The target is a DUF4325 domain-containing protein from Bacteroidales, possibly a single domain of it. The site is a patch of helices, strand and loops that mixes charged and nonpolar side chains. The binder is a nanobody.

Target sequence: MQTLLLADLIGTELQSRTEAKRILTYISSSTYEKDIVIDFQGVMFISRSFADEFCEITEQHKLTHTIDVINKNEYVETVLDIVLRNRYQPKNVPDTGETKTFRDMDSLSEFLLTI

Starting nanobody: QVQLQESGGGLVMTGGSLRLSCAVSGRTLIIDAIAWFRQAPGKEREFVSGMRWDTGRTYSADSVKDRFTISRDKTKNTVYLQMNSLKPEDTAVYYCAALLSPGSSNVYAAEKYLYWGQGTQVTVSS

A model of the two together, with the target as the first chain:
């Protein structure tokens, strides 16, 4: 079992896809360790861009690793929940095929107030 | 992206047993956990039992942990709820639901589960 303490390995405020991709480097170097724990202790903030890439990375590695994610604070949990809903929940729009755009990301605070 | 289909509900006598099935299909790599919830008429949906998809670790509500067992058939992507020693208060619609990766620390909250089956009725008679 390998534990990745993100606050020590990356930082306490995780803002970019590039920072998320550093997690991929640590997981890839652990090919003999099947059990990975990603520890958010001390992480105060994640961006939507980080969260989206983090979800992608965890999905990619679930075939080869058991990934457990622990110690998310309430703010980090909220951002991940919003991103997960945007990635995987069908939109409530009609059969027009309309999808959320990057402009919807600029209204994150308004979106949070409506939940 | 993930489809859940419950089966196995029905009418059973007090003290009887019933086994519910949840067939899981689609993009299963995004699943962190599968859990069973139930809803009796006029009540809120309540957590029953869940299983972490990758590790097989289980967690159950205290009210059922001695009577209900959650299990999985990895070859069929099917999660089971074995319900023993059934009581009239177990009467409800039972739903399976999926918690998506990377999961949530509040695994008992129904609002954290994004995909839901249609539900299956369980009725326990005296």
């Amino acid at each position: 079992m390998q534990t990745l303490l993100l606050a020590d390995l990356i930082g306490t405020e995780l803002q970019s896809r590039t920072e998320a991709k550093r997690i991929l480097t640590y997981i890839s170097s652990s090919t003999y360790e099947k059990d990975i724990v990603i520890d958010f202790q001390g992480v105060m903030f994640i961006s939507r861009s980080f969260a989206d890439e983090f979800c992608e990375i965890t999905e990619q590695h679930k075939l080869t690793h058991t990934i457990d994610v622990i110690n998310k604070n309430e703010y980090v949990e909220t951002v991940l929940d919003i991103v997960l809903r945007n990635r995987y929940q069908p939109k409530n729009v009609p059969d027009t095929g309309e999808t959320k755009t990057f402009r919807d990301m600029d209204s994150l605070s308004e979106f949070l107030l409506t939940i | 992206q993930v489809q859940l289909q419950e089966s196995g509900g029905g009418l059973v006598m007090t003290g009887g047993s019933l086994r519910l099935s949840c067939a899981v299909s689609g993009r299963t790599l995004i699943i962190d956990a599968i859990a069973w919830f139930r809803q009796a008429p006029g009540k809120e949906r309540e957590f029953v039992s869940g299983m972490r998809w990758d590790t097989g670790r289980t967690y159950s509500a205290d009210s059922v942990k001695d009577r209900f067992t959650i299990s999985r058939d990895k070859t069929k992507n099917t999660v089971y709820l074995q319900m023993n020693s059934l009581k009239p208060e177990d009467t409800a619609v039972y739903y399976c639901a999926a918690l998506l990766s990377p999961g949530s620390s509040n695994v008992y909250a129904a609002e954290k589960y994004l995909y839901w089956g249609q539900g299956t009725q369980v009725t326990v008679s005296s």

All structures here are modeled, and every verdict on binding is a computed prediction, not a measurement. Numbering runs sequentially along each chain rather than following an antibody scheme. Target residues are identified as such, and all others belong to the nanobody. The starting design is the first running best.

## Step 1: Neighbors in CDR1

What does L29I+I30F do? Predicted affinity falls sharply. Leu29 originally rests against target Lys62 and Leu63, and Ile30 against target Glu59 and Tyr88. The variant cannot be placed reliably. Both residues stay hydrophobic, so shape may matter here.

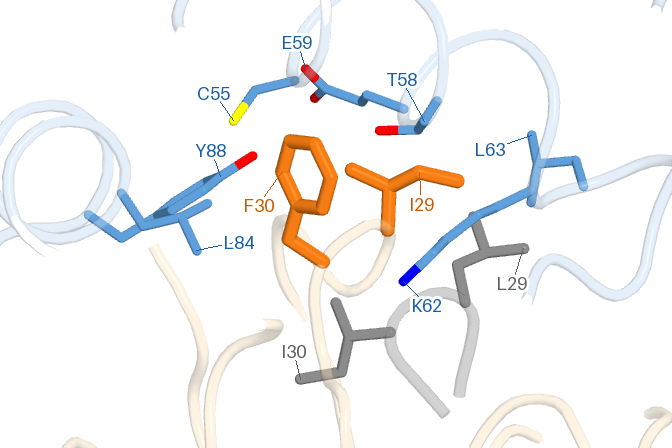
L29I+I30F near target Glu59, Lys62, Leu63 and Tyr88, with old side chains gray, new ones orange and target residues blue. In every panel, a dashed line is a polar contact in that particular model; the text follows the consensus of the predictions, so the two can differ.

## Step 2: Positions 30 and 114

How does I30T+L114I fare? It is a poorer predicted binder, with an uncertain binding geometry. Threonine offers less nonpolar surface than Ile30, while isoleucine moves the branch of Leu114, which lies against target Leu84 and Arg85. Either could loosen the fit.

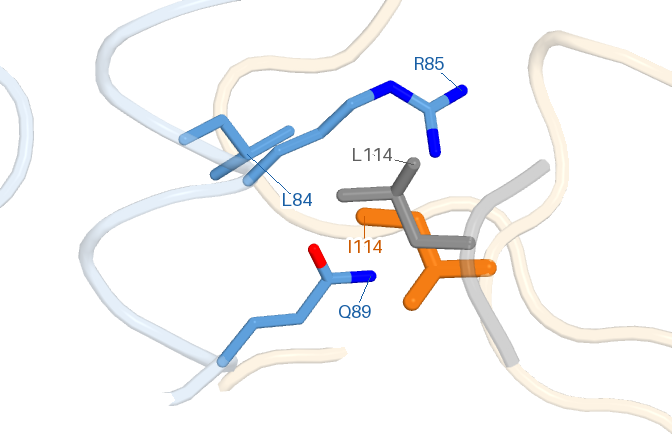
L114I beside target Leu84, Arg85 and Gln89.

## Step 3: Three polar contacts

What follows from R57T+S104Y+Y115W? The variant ranks lower and has no dependable pose. Threonine cannot reproduce Arg57's salt bridge to target Asp68. Larger rings replace Ser104 and Tyr115, which hydrogen-bond to target Glu77 and the backbone of target Tyr88, respectively.

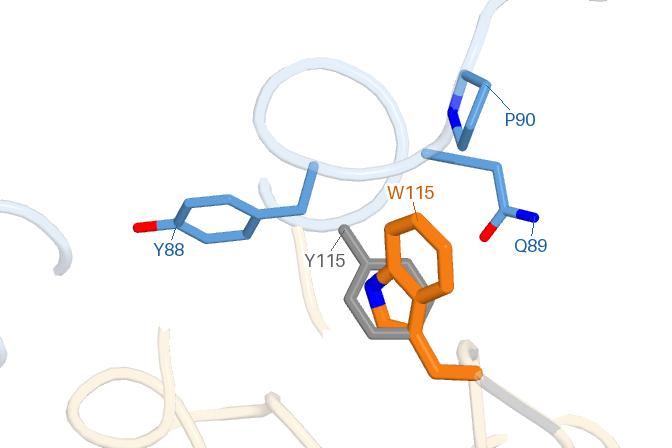
Y115W near target Tyr88, Gln89 and Pro90, with the variant laid onto the earlier pose.

## Step 4: Proline and aromatic rings

And I31P+S105Y+Y115F? By the model, it is far less likely to bind, and its placement is unclear. Ile31 makes a backbone hydrogen bond to target Lys62, which proline could distort. Tyrosine might crowd Ser105's bonds to target Glu77, and phenylalanine lacks Tyr115's hydroxyl.

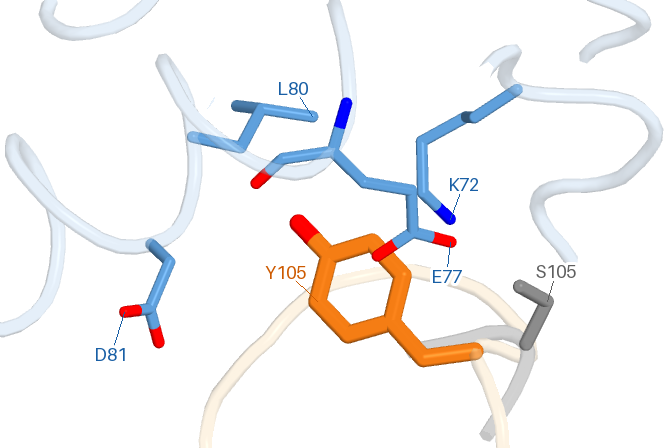
S105Y near target Lys72, Glu77 and Asp81, with the variant laid onto the earlier pose.

## Step 5: Serines in CDR3

What comes of S101I+S104A? Predicted affinity rises, making this the running best. Position 101 trades a hydrogen bond to target Lys62 for contact with target Glu77, Asp81 and Leu84. Position 104 gives up its bond to target Glu77 and only grazes the surface.

The nanobody repositions. Pro102 leaves target Leu80 and Leu84 but gains a backbone bond to target Lys72, while Arg52 loses its salt bridge to target Asp68. Isoleucine covering the helix surface plausibly helps, though the substitutions are not tested separately.

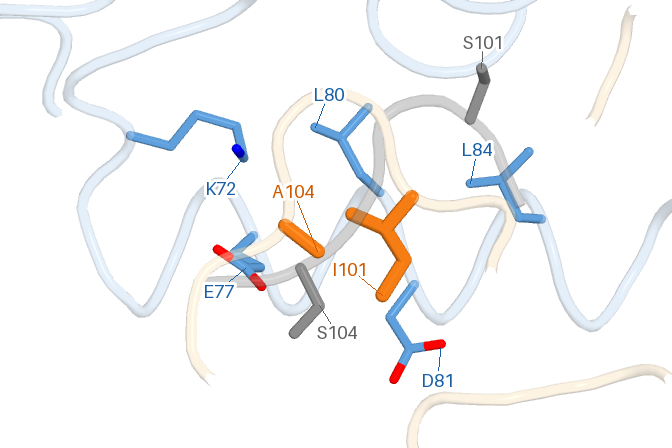
S101I+S104A near target Glu77, Asp81 and Leu84, with the old binder laid onto the new pose.

## Step 6: Arginines and a tyrosine

Where does R27F+R57S+Y115V rank? Far below the running best. Phe27 merely brushes target Glu59, where Arg27 forms a salt bridge, and Val115 loses the hydrogen bond to the backbone of target Tyr88. Those losses, with a changed pose, are likelier causes than position 57, which has no lasting contact before or after.

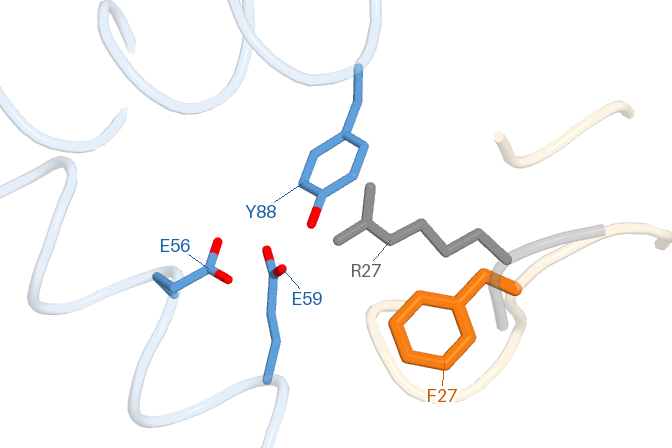
R27F beside target Glu56, Glu59 and Tyr88.

## Step 7: Valines and an aspartate

What happens with L29V+P102V+A104D? It is a much poorer predicted binder, with no trustworthy pose. Valine shortens Leu29's reach toward target Glu59 and Leu63. Replacing Pro102 may relax the loop that meets target Phe54, Val69 and Lys72, and Asp104 could repel target Glu77.

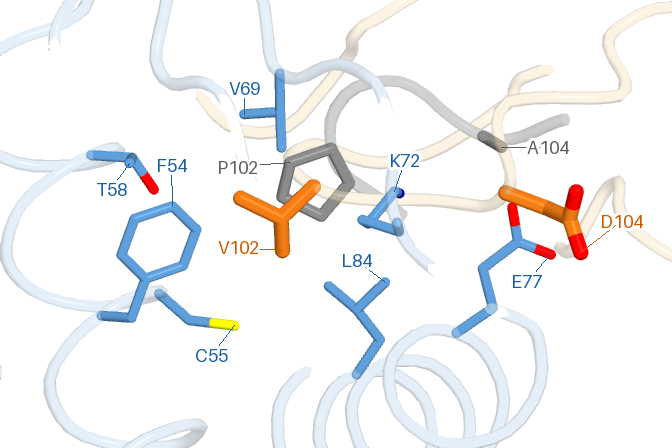
P102V+A104D near target Phe54, Val69, Lys72 and Glu77.

## Step 8: Across the three loops

How about L29F+D54I+E111N? Predicted affinity drops steeply. Phe29 keeps leucine's partners, and Asn111 keeps the backbone bond to target Arg85. Ile54 exchanges a salt bridge with target Lys62 for contact with target Thr66. Ile31's bond to target Lys62 and Lys112's salt bridge to target Glu77 also vanish. The combined polar losses may be responsible.

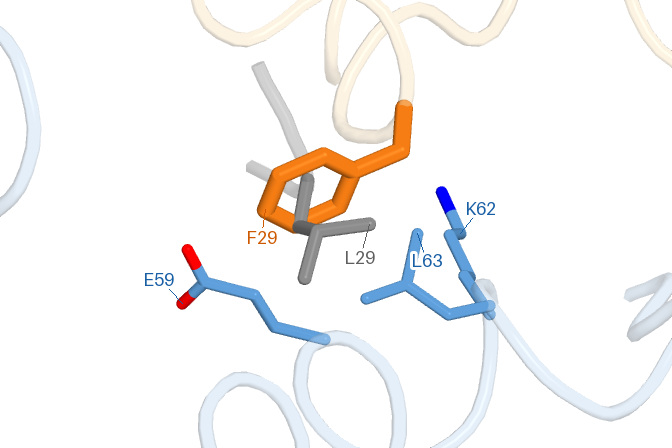
L29F beside target Glu59, Lys62 and Leu63.

## Step 9: Small hydroxyl side chains

What is the effect of I30T+K112S? The design ranks far lower and cannot be positioned with confidence. Threonine again trims the nonpolar surface facing target Glu59 and Tyr88, and serine removes the charge that pairs Lys112 with target Glu77.

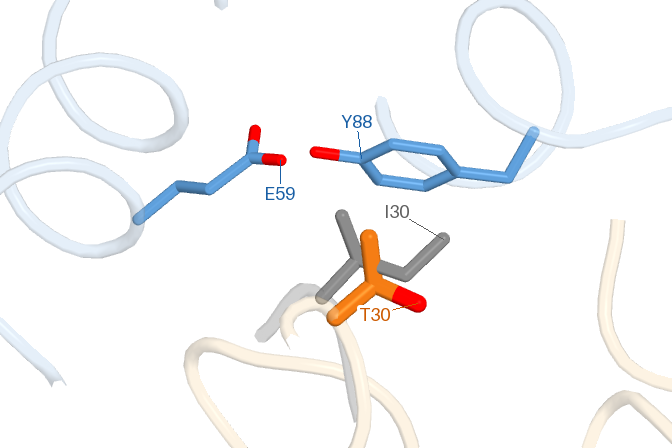
I30T beside target Glu59 and Tyr88.

## Step 10: Rings in CDR3

How does G103Y+L114F compare? Binding is far less likely, by the model. Tyr103 loses glycine's backbone bond to target Lys72, while Phe114 adds target Tyr88 to leucine's contacts. The nanobody moves, restoring Arg52's salt bridge but drawing Ile101 away from target Glu77 and Asp81. The loop may depend on glycine's flexibility.

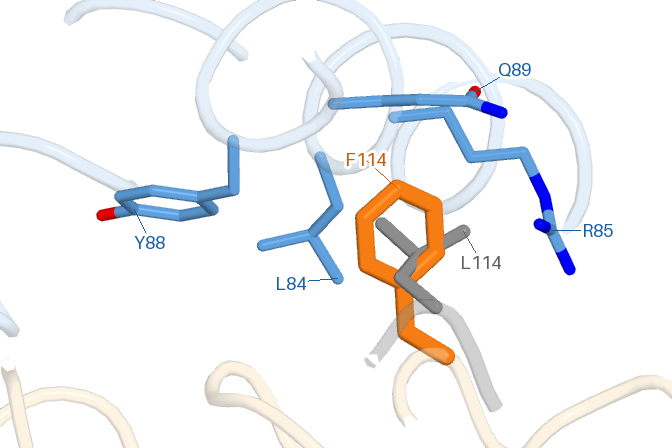
L114F beside target Leu84, Arg85, Tyr88 and Gln89.

## Step 11: Lysine and proline

What does R27K+A110P bring? A better predicted binder, which becomes the running best. Lys27 keeps the salt bridge to target Glu59, adds a hydrogen bond to target Tyr88, and no longer shows arginine's close approach to the like-charged target Arg87. Position 110 stays off the target, though proline might stiffen CDR3. Either substitution could contribute.

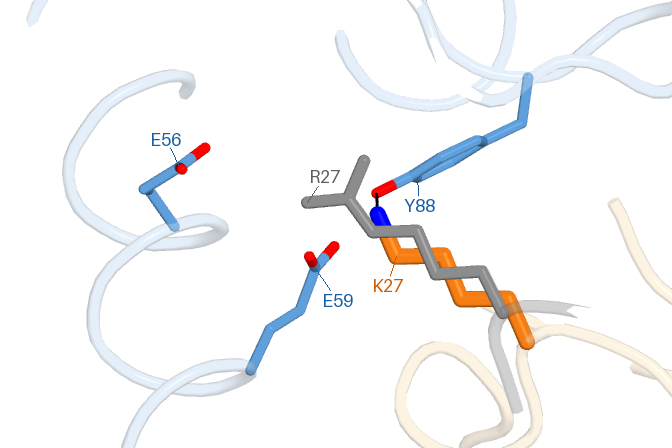
R27K beside target Glu56, Glu59 and Tyr88.

## Step 12: Aspartate and glycine

Where does A104D+Y115G land? It ranks far lower, with its pose unresolved. Aspartate again brings negative charge near target Glu77. Glycine removes the side chain that bonds to the backbone of target Tyr88 and rests against target Pro90.

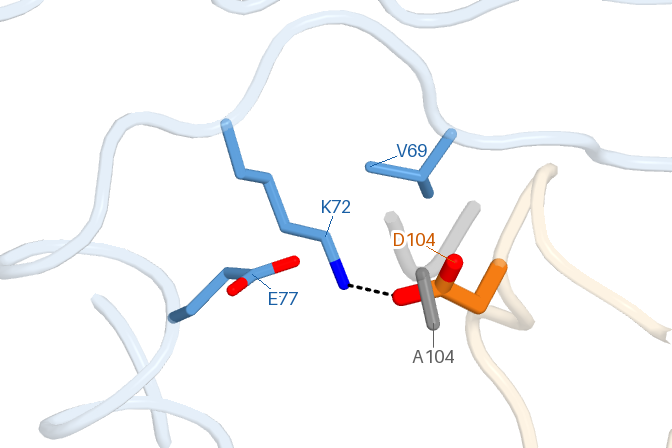
A104D beside target Val69, Lys72 and Glu77.

## Step 13: Positions 30, 52 and 103

And I30L+R52I+G103R? Predicted affinity falls a long way, and no reliable pose emerges. Arg52 has no persistent contact at this stage. Leucine reshapes position 30, while arginine puts bulk and positive charge where Gly103 bonds to target Lys72, so these seem the likelier causes.

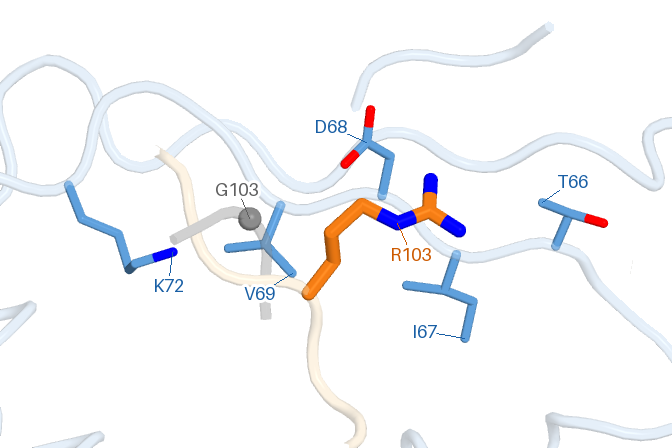
G103R near target Asp68, Val69 and Lys72.

## Step 14: Moving charges

What results from I30K+R57N+L114K? A far poorer predicted binder, whose placement is uncertain. Lysines replace the hydrophobic Ile30 and Leu114, both now against target Tyr88, and asparagine forfeits the salt bridge that Arg57 currently makes with target Asp68.

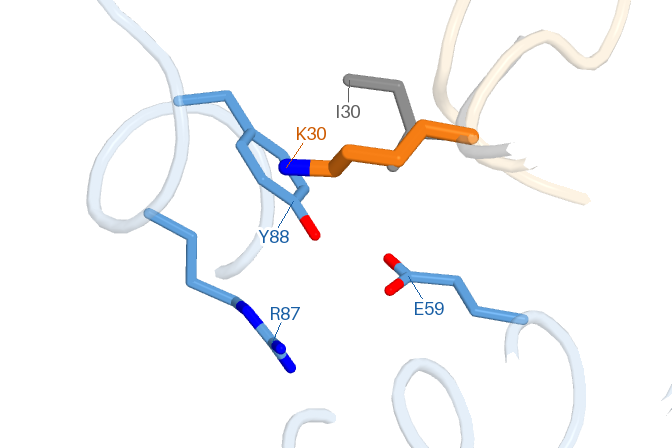
I30K near target Glu59, Arg87 and Tyr88, with the variant laid onto the earlier pose.

## Step 15: CDR2 and position 105

How does D54N+T55F+S105L fare? It ranks higher and becomes the running best. Phe55 lies across target Thr66 and Asp68, where threonine only skims the former. Leu105 loses serine's side-chain bond to target Glu77 but keeps the backbone bond, and settles against target Glu74 and Glu77.

Asn54 gives up the salt bridge to target Lys62, and Ile31's bond there goes too, so neither loss alone is likely to explain step 8. Added packing, including against the carbon atoms of acidic side chains, probably outweighs them here.

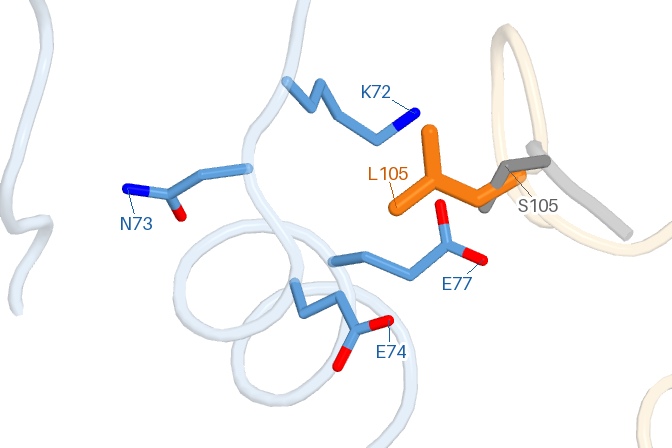
S105L beside target Lys72, Asn73, Glu74 and Glu77.

## Step 16: Facing the glutamates

What does A104Y+L105R do? By the model, it is much less likely to bind. Tyr104 gains contact with target Glu77, but Arg105 hardly reaches that residue, losing leucine's packing and backbone bond. Ile101 also leaves target Glu77, and Arg52's salt bridge breaks. Opposite charge apparently does not guarantee a fit.

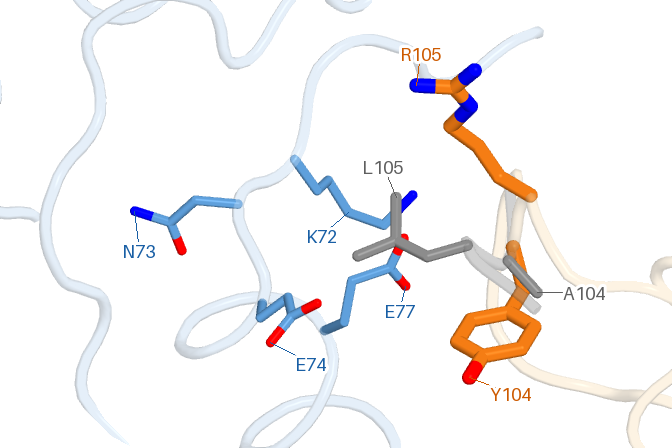
A104Y+L105R near target Lys72, Glu74 and Glu77.

## Step 17: Exchanging isomers

What about I30L+L114I? Predicted affinity falls sharply, and the pose becomes uncertain. Ile30 meets target Glu59 and Tyr88, and Leu114 meets target Arg85, Tyr88 and Gln89. These swaps change only branching, suggesting that at least one position needs a precise shape.

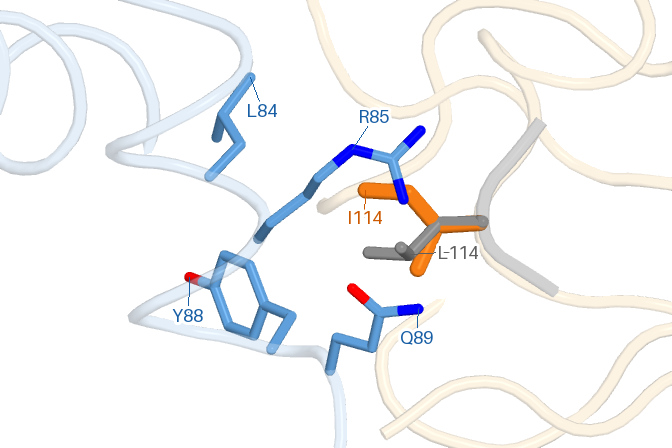
L114I near target Arg85, Tyr88 and Gln89, with the variant laid onto the earlier pose.

## What the target asks of a binder

The best design overall comes from step 15 and carries R27K+D54N+T55F+S101I+S104A+S105L+A110P. It ranks far above the start, with a confidently modeled interface.

Final nanobody: QVQLQESGGGLVMTGGSLRLSCAVSGKTLIIDAIAWFRQAPGKEREFVSGMRWNFGRTYSADSVKDRFTISRDKTKNTVYLQMNSLKPEDTAVYYCAALLIPGALNVYAPEKYLYWGQGTQVTVSS

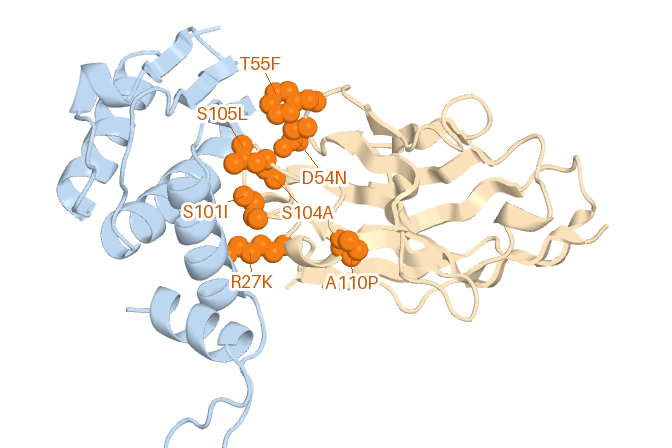
The final complex, with the target pale blue, the binder pale orange and side chains changed from the start as orange spheres.

The predictions favor nonpolar side chains even against acidic surface: Ile101 and Leu105 around target Glu77, and Phe55 over target Thr66 and Asp68. They favor keeping Ile30, Leu114 and Tyr115 around target Tyr88, where the untested Leu100 also sits, and Leu29 against target Lys62 and Leu63. Pro102 and Gly103 hold target Lys72 through their backbones, and a small residue suits position 104. Positive charges at 27, 52 and 112 pair with target Glu59, Asp68 and Asp81, respectively.

The predictions disfavor reshaping the residues around target Tyr88, replacing Gly103 with a bulky residue, and placing aspartate or tyrosine at 104 or arginine at 105. Because every substitution is tested alongside others, these preferences remain inferences from combinations.